# Designing a minibinder for a DUF1844 domain-containing protein

The target is a DUF1844 domain-containing protein from an Ignavibacteria bacterium, and the sequence used here may cover just one of its domains.

Target sequence: MTEMAEKKIHQAMFLQLILQYQTTAMIGMGKIKNPMTDKIEREMDHAKFSIDMLDMLKSKTNGNLESDEEKFLDQILRDLKLNYVEESGKDKTSSKSENDKTETKSADFEGEKSAE

The design is a helical minibinder of 93 residues.

Starting sequence: SREELEEYLDELAELFYRAARELAGNPYLGGLAKQFYQQVRALREGDASSGAPSYSLRPQAFFILRIFVGDPEEDKELYERVEEIIEKIEEAR

The two are predicted to dock like this:
């Protein structure tokens, strides 16, 4: 197998991985239909998990990506994070109608999970 | 504008469906083409509220083209056609 053909295959596999998590995040944010149910659904925890997986991928591949691969992953991550923040804002406005039942859902205690 | 958006998304999907058929002997390249085709189809059917896609298909389309055909000078007509389709998708709000 030529070096160029192998490189194309590895880039295709890399893109497939990124697109998989991009699609899952978009499904979780209700931007596209869930293909299993054929409905717009929102599972913001699943969207966050998918974005976190892509963040992990960026961290683990640091220094080993070609320039176009790095720019692509960064662009996908930036767009997903913007969408996630926007969609999370909608959830807080919608559920926050009685004022302030969301204190336990705030990010105050992210560090406490690691204390287990 | 919704009808126009769907038409241009269908054009983009058809282009990559044909690529998937031509590359069927290579599960990696054909698989990528099919995956992007399915992503375009999902966006066509799911993002009705904004009139335009809530995220861009541009990065994926052009990176995939580079994988399949190489740099833009290798097939200027194909790159220009995809650019036109993407621009029309972005304009159809």
């Amino acid at each position: 197998m030529t070096e160029m053909a192998e490189k194309k295959i590895h880039q295709a596999m890399f893109l497939q991985l990124i697109l998989q998590y991009q699609t899952t995040a978009m499904i979780g944010m209700g931007k596209i239909k869930n293909p299993m149910t054929d409905k717009i659904e929102r599972e913001m925890d699943h969207a966050k998990f998918s974005i976190d997986m892509l963040d992990m991928l960026k961290s683990k591949t640091n220094g080993n990506l070609e320039s176009d691969e790095e720019k692509f992953l960064d662009q996908i991550l930036r767009d997903l994070k913007l969408n996630y923040v926007e969609e999370s804002g909608k959830d807080k406005t919608s559920s926050k109608s009685e004022n302030d039942k969301t204190e336990t859902k705030s990010a105050d205690f992210e560090g406490e999970k690691s204390a287990e | 504008s919704r009808e126009e958006l769907e038409e241009y998304l269908d054009e983009l999907a058809e282009l990559f469906y044909r690529a998937a058929r031509e590359l069927a002997g290579n599960p990696y390249l054909g698989g990528l083409a099919k995956q992007f085709y399915q992503q375009v189809r999902a966006l066509r059917e799911g993002d009705a509220s904004s009139g335009a896609p809530s995220y861009s298909l541009r990065p994926q389309a052009f990176f995939i083209l580079r994988i399949f055909v190489g740099d833009p000078e290798e097939d200027k007509e194909l790159y220009e056609r995809v650019e036109e389709i993407i621009e029309k998708i972005e304009e159809a709000r």

The site on the target spans helical residues from Lys8 to Met26 and from Asp68 to Asn83, plus a loop carrying Lys31, Ile32 and Lys33. It mixes hydrophobic side chains, such as Leu15, Leu19 and Phe72, with polar ones, such as Gln16, Gln22 and Thr23.

All structures and binding effects described here are computed, not measured. Each trial edits the baseline, meaning the best design so far, and is compared with it. Edits come in groups, so a verdict belongs to the whole group.

## Trial 1: Y28N + L29F + E45Y + F63I

This combination is predicted to weaken binding sharply. In the starting design, binder Tyr28 and Leu29 cover target Lys8, Ile9 and Met13, while binder Phe63 rests against target Leu15, Phe72 and their neighbors. Shrinking both aromatic residues may cost useful packing, but the variant has no reliable pose to check.

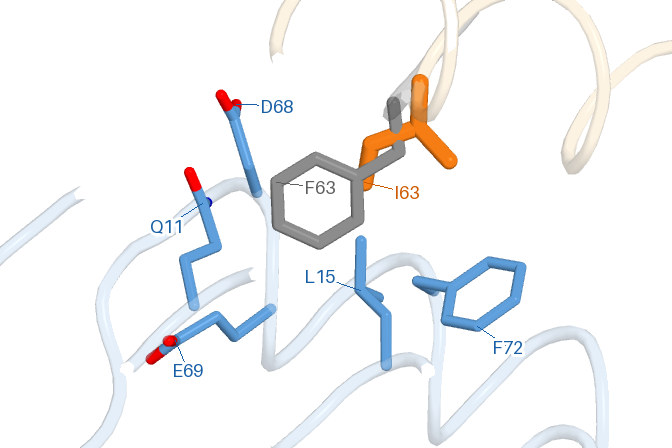
F63I near target Gln11, Leu15, Asp68, Glu69 and Phe72, with the old side chain gray, the new one orange and target residues blue. The close-ups each come from a single predicted structure, whose polar contacts are dashed; only those that persist from model to model count as bonds in the text.

## Trial 2: L29M + P53S + F63M + F68I

Predicted binding is improved, and all four edits enter the baseline. Binder Met29 reaches target Ile9 as well as Lys8. Flexible Met63 gives up target Gln11 but keeps Leu15, Asp68, Glu69 and Phe72.

Binder Ser53 and Ile68 make no lasting contact. Nearby, however, binder Ser50 and Ser54 gain hydrogen bonds to target Lys31 and Asn83, perhaps because removing proline relaxes their short helix. Binder Glu45 also no longer sits beside the similarly charged target Asp38.

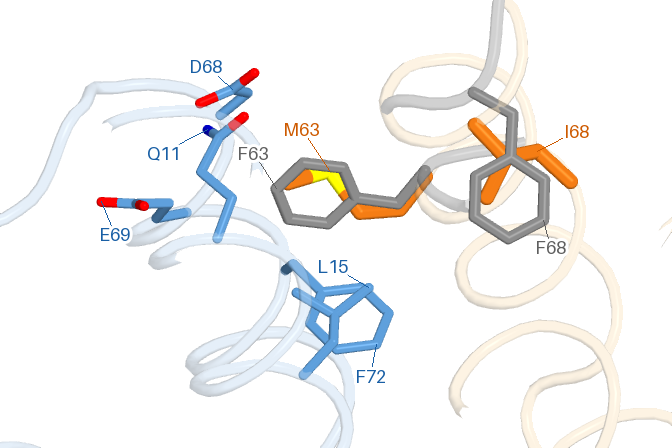
F63M and F68I, shown with target Gln11, Leu15, Asp68, Glu69 and Phe72.

## Trial 3: Q39R + I67L

Predicted affinity is much lower with this pair. Binder Gln39, on helix 2, hydrogen-bonds to target Thr23 and the Leu19 backbone, whereas arginine bonds to Gln22. Leu67 preserves isoleucine's packing, yet binder Gln35 and Ala42 lose target Gln16 and Ile32, respectively. The longer arginine may disturb how helix 2 sits.

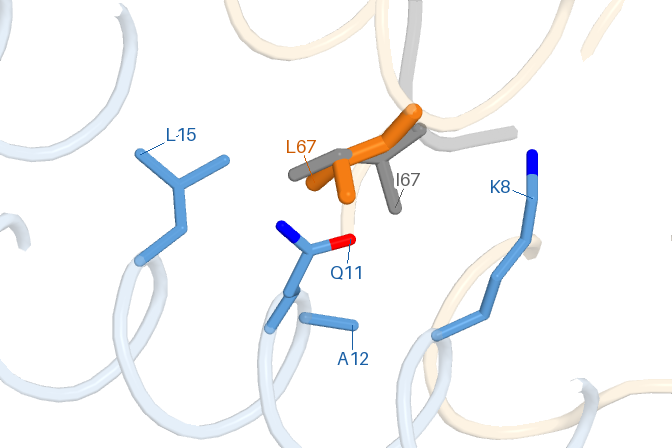
I67L beside target Lys8, Gln11, Ala12 and Leu15.

## Trial 4: M29F + L32A + Y55W + R66Q

This variant is a poorer predicted binder. Binder Phe29 adds target Ala12, and Gln66 keeps a backbone hydrogen bond to target Lys8. But shortening binder Leu32 to alanine abandons target Ala12 and Leu15, and Trp55 holds target Met26 without Gln22. The lost packing probably outweighs the gain.

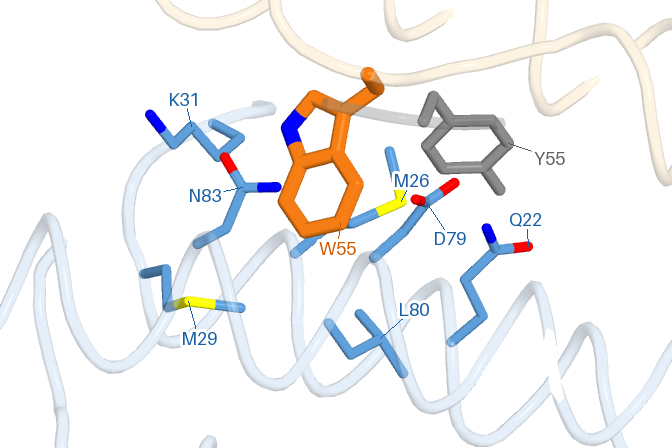
Y55W among target Gln22, Met26, Met29, Lys31, Asp79, Leu80 and Asn83.

## Trial 5: L32S + S54T

These edits are predicted to diminish binding greatly. Binder Ser32 trades leucine's packing on target Ala12, Leu15 and Gln16 for a hydrogen bond to Gln16, likely a poor exchange on a partly hydrophobic surface. Binder Thr54 loses serine's contacts with target Met26, Lys31 and Asn83.

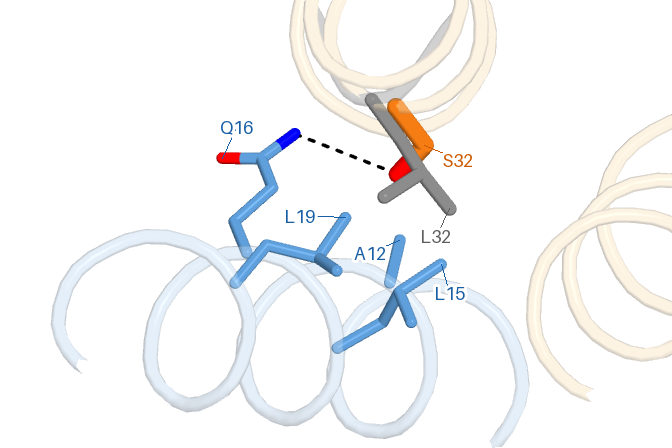
L32S facing target Ala12, Leu15, Gln16 and Leu19.

## Trial 6: Q39I + Q60Y

Predicted binding is reduced. Binder Ile39 still touches target Leu19, but its hydrocarbon side chain cannot make glutamine's hydrogen bonds. Binder Tyr60 retains contact with target Leu19, Phe72 and Ile76 and a hydrogen bond to Gln22, so position 39 looks the likelier problem.

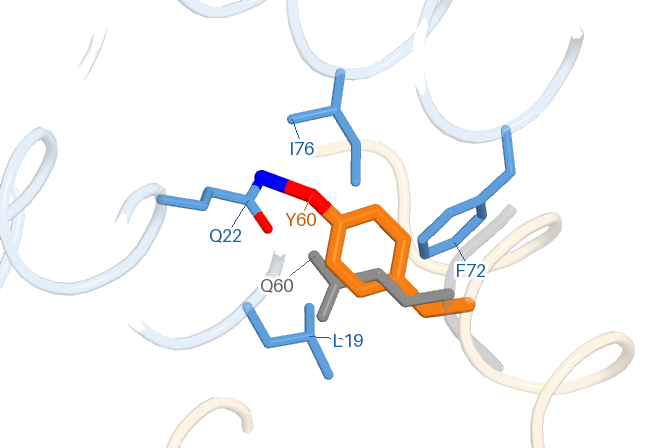
Q60Y with target Leu19, Gln22, Phe72 and Ile76.

## Trial 7: L32I + Q39H

The two substitutions are predicted to weaken binding. Isoleucine branches closer to the backbone than leucine, and binder Ile32 misses target Ala12. Binder His39 leans on target Met26 in place of bonding to Leu19 and Thr23. Side-chain shape seems to matter even when the chemistry is similar.

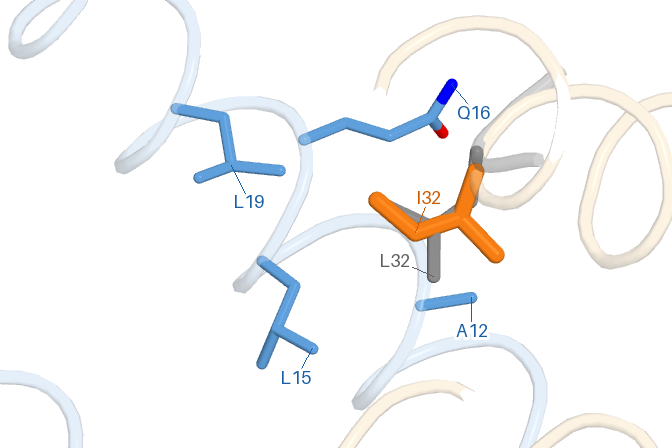
L32I next to target Ala12, Leu15, Gln16 and Leu19.

## Trial 8: Y28I + E45D + S56A + M63L

Predicted affinity is far lower, although the local changes look mild. Binder Ile28 keeps target Ile9 and Met13, Asp45 meets target Lys33, Ala56 bonds to target Asp79 through its backbone, and Leu63 drops only target Glu69. Binder Ser50 and Ser54 lose target Lys31, but the contacts do not fully explain so large a decline.

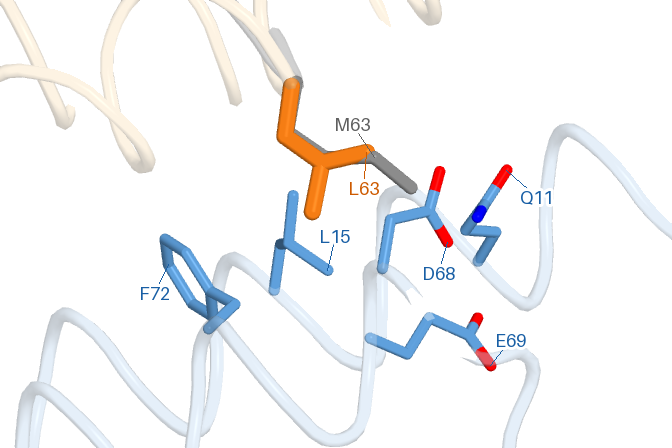
M63L with target Gln11, Leu15, Asp68, Glu69 and Phe72, the old binder overlaid on the new pose.

## Trial 9: Y28I + G31L + F36Y + D47P

The result is a poorer predicted binder. This time binder Ile28 touches target Ile9 but not Met13. Binder Leu31 only grazes target Gln16, and Tyr36 makes no consistent contact, so their extra bulk adds little to the interface. Pro47 finds target Ile40, while binder Ser50 and Ser54 again lose target Lys31.

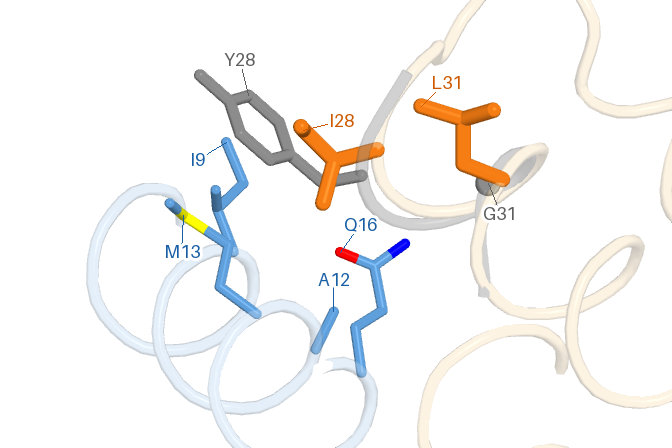
Y28I and G31L near target Ile9, Ala12, Met13 and Gln16.

## Trial 10: Q39R + I64M

This pair is predicted to diminish binding substantially. Binder Arg39 hydrogen-bonds to target Gln22 and Thr23 but leaves Leu19, and Met64 stays peripheral. Despite a new salt bridge between binder Arg66 and target Glu66, binder Gln35 and Ala42 lose the same partners as in trial 3. That repetition points toward arginine fitting poorly at position 39.

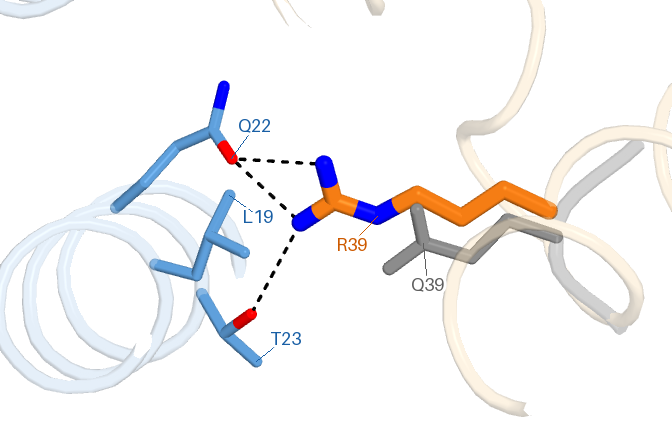
Q39R with target Leu19, Gln22 and Thr23, the old binder overlaid on the new pose.

## Trial 11: E45S + I67W

Predicted binding is greatly reduced. Binder position 45 has little contact before and none that persists after. Trp67 keeps isoleucine's packing on target Ala12 and Leu15 and hydrogen-bonds to Gln11, but the pose moves, separating binder Leu32 from target Leu15 and binder Gln35 from target Gln16. The indole may be too bulky here.

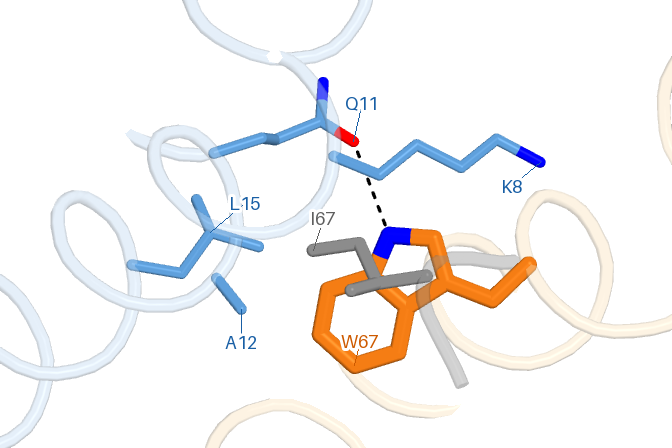
I67W against target Lys8, Gln11, Ala12 and Leu15.

## Trial 12: L32M + A42E + E45R + S54D

Predicted affinity is much lower, and no dependable pose emerges. The edits alter binder Leu32's packing and put acids where small Ala42 and Ser54 meet target Ile32 and Met26. Charge beside those hydrophobic residues could be costly, though this cannot be traced without a pose.

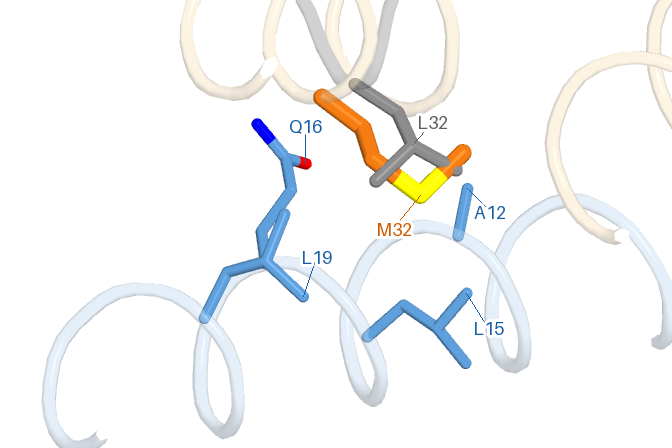
L32M with target Ala12, Leu15, Gln16 and Leu19, the variant overlaid on the earlier design's pose.

## Trial 13: Q35F + M63E

This variant is a far poorer predicted binder. Binder Phe35 extends its packing to target Gln20 but forfeits glutamine's hydrogen bond to the Gln16 backbone. Binder Glu63 keeps target Leu15 and Phe72 while losing Asp68 and Glu69, as repulsion between acids would suggest.

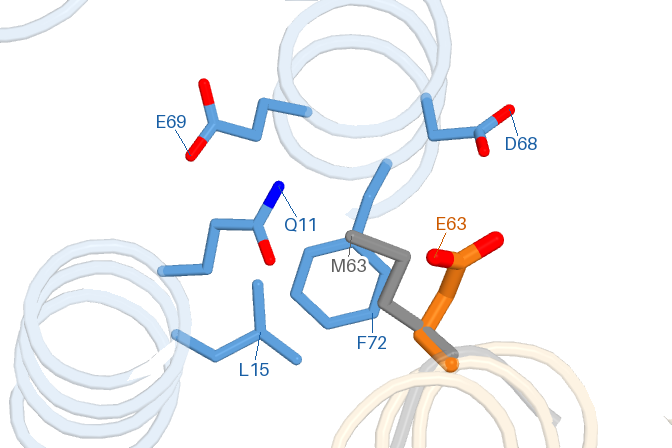
M63E among target Gln11, Leu15, Asp68, Glu69 and Phe72.

## Trial 14: G46A + Y55M

These edits are predicted to boost binding, and both join the baseline. Binder Ala46 places a methyl group on target Ile32, where glycine offers no steady contact. In the binder's loop, Met55 keeps target Met26 and exchanges Gln22 for Lys31 and Asn83. Binder Leu43 also reaches target Met26. The added packing apparently outweighs binder Ser50 and Ser54 losing target Lys31.

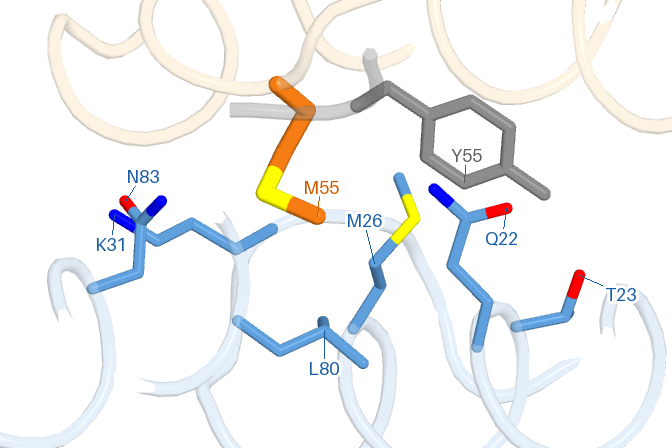
Y55M with target Gln22, Thr23, Met26, Lys31, Leu80 and Asn83.

## Trial 15: L32Q + A46S + M55E + I67L

The set is predicted to weaken binding severely and yields no trustworthy pose. Binder Leu32, Ala46 and Met55, which pack on target Leu15, Ile32 and Met26 respectively, all become polar or charged. Losing that hydrophobic cover is a plausible cause.

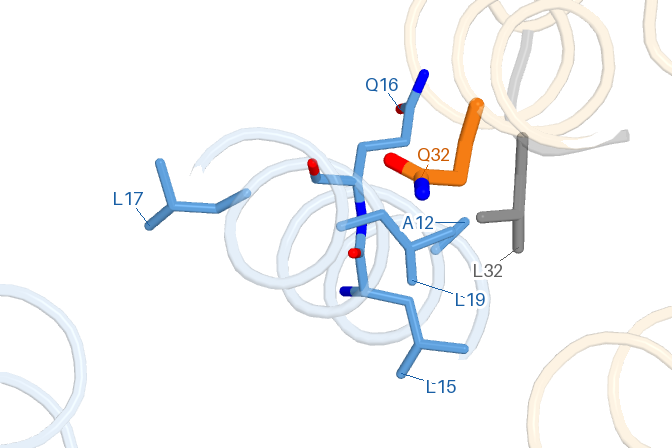
L32Q with target Ala12, Leu15, Gln16, Leu17 and Leu19, the variant overlaid on the earlier design's pose.

## Trial 16: F36V + Q39N

Predicted affinity is far lower. In this baseline, binder Gln39 hydrogen-bonds to target Gln22 and Thr23, but the shorter asparagine reaches only Thr23. Binder Val36 scarcely brushes target Leu19. The phenylalanine it replaces has no steady target contact but might support the binder's own fold.

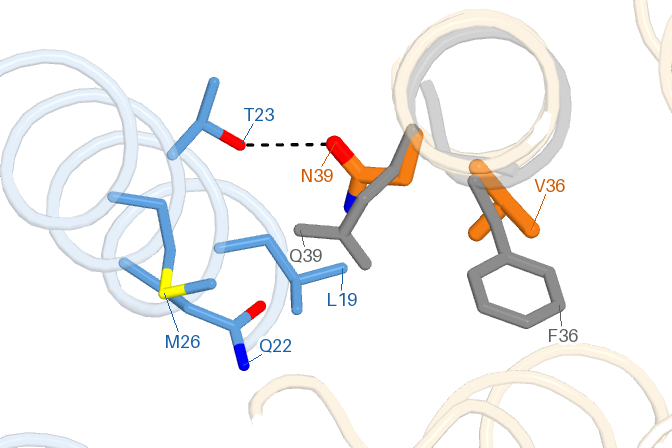
Q39N and F36V near target Leu19, Gln22, Thr23 and Met26.

## Trial 17: L23A + M29L + Q35M + Q39N

Predicted binding is reduced. Binder Asn39 again misses target Gln22, and Met35 gains packing on target Gln20 at the expense of the hydrogen bond to Gln16. Binder Leu29 leaves target Lys8, while position 23 stays out of contact. The missing hydrogen bonds are a reasonable explanation.

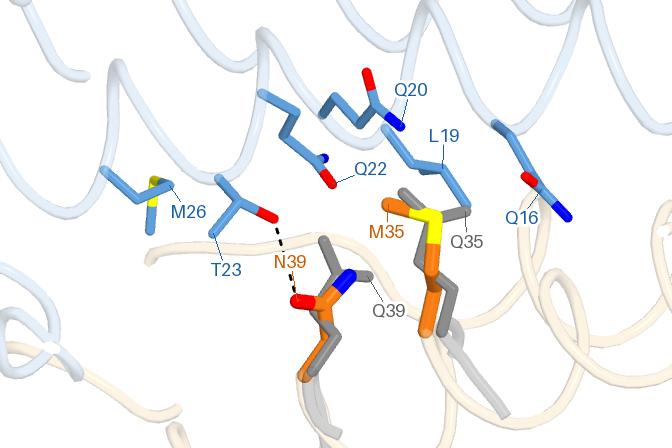
Q35M and Q39N along target Gln16, Leu19, Gln20, Gln22, Thr23 and Met26.

## Trial 18: M29L + S56D

Predicted binding is essentially unchanged, so the baseline stays. Binder Leu29 touches target Lys8 more lightly than methionine does, and Asp56, like the serine before it, only skims target Asp79. Both positions appear to tolerate these swaps.

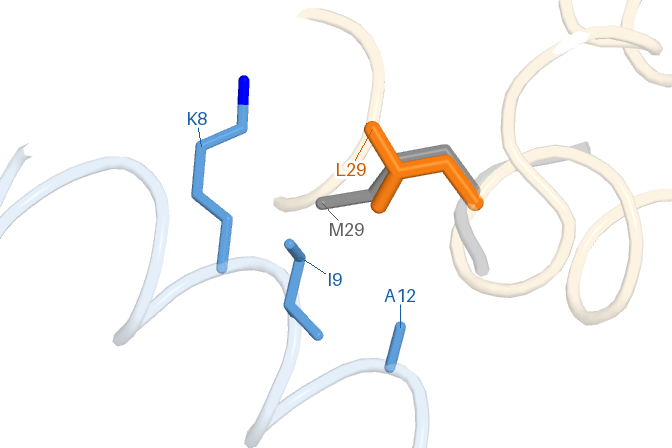
M29L beside target Lys8, Ile9 and Ala12.

## Trial 19: L32R + A42K + Q60H + R66M

This combination is predicted to diminish binding sharply. The pose shifts, and binder Met66 lands on the target patch around Leu15 and Phe72 that Met63 occupies in the baseline. Binder Arg32 loses leucine's packing, Lys42 leaves target Ile32, and His60 retains only target Leu19. Long, charged side chains probably fit poorly at binder positions 32 and 42.

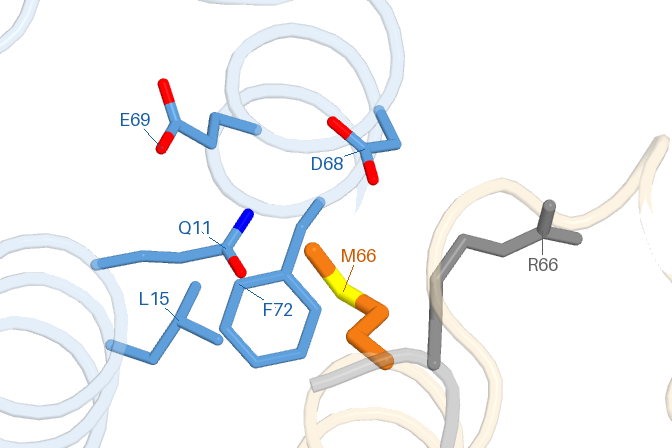
R66M with target Gln11, Leu15, Asp68, Glu69 and Phe72.

## The final design

The best design comes from trial 14 and carries L29M + G46A + P53S + Y55M + F63M + F68I. Its predicted affinity is higher than that of the starting design, and its interface is modelled with confidence.

Final sequence: SREELEEYLDELAELFYRAARELAGNPYMGGLAKQFYQQVRALREADASSGASSMSLRPQAFMILRIIVGDPEEDKELYERVEEIIEKIEEAR

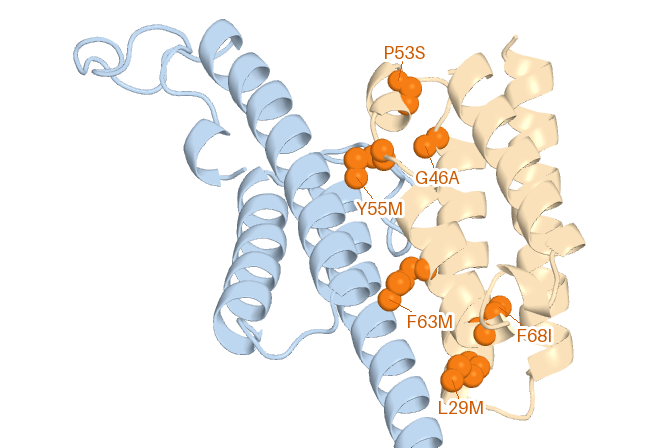
The whole final complex, with the target pale blue, the binder pale orange and side chains that differ from the start as orange spheres.

## What this target wants from a binder

The predictions favor hydrophobic packing along binder helices 2 and 4, although no trial isolates a single edit. Binder Leu32 and Ile67 cover target Ala12 and Leu15, Tyr28 covers target Ile9 and Met13, and uncharged Met63 lies between target Leu15, Phe72 and the acidic Asp68 and Glu69.

They also favor glutamine at binder positions 35, 39 and 60, where its length and amide allow hydrogen bonds to target Gln16, Gln22 and Thr23. Around target Met26 and the loop at Ile32, the preferred set is small binder Ala42 and Ala46, Leu43 and flexible Met55, with Ser54 bonding to target Asn83. Binder positions 29 and 56 look more forgiving.

Replacing binder Leu32 or Gln39 is the clearest thing to avoid, since every variant that does so is a poorer predicted binder. The predictions also argue against charge at binder positions 42, 54, 55 and 63, and against tryptophan at 67.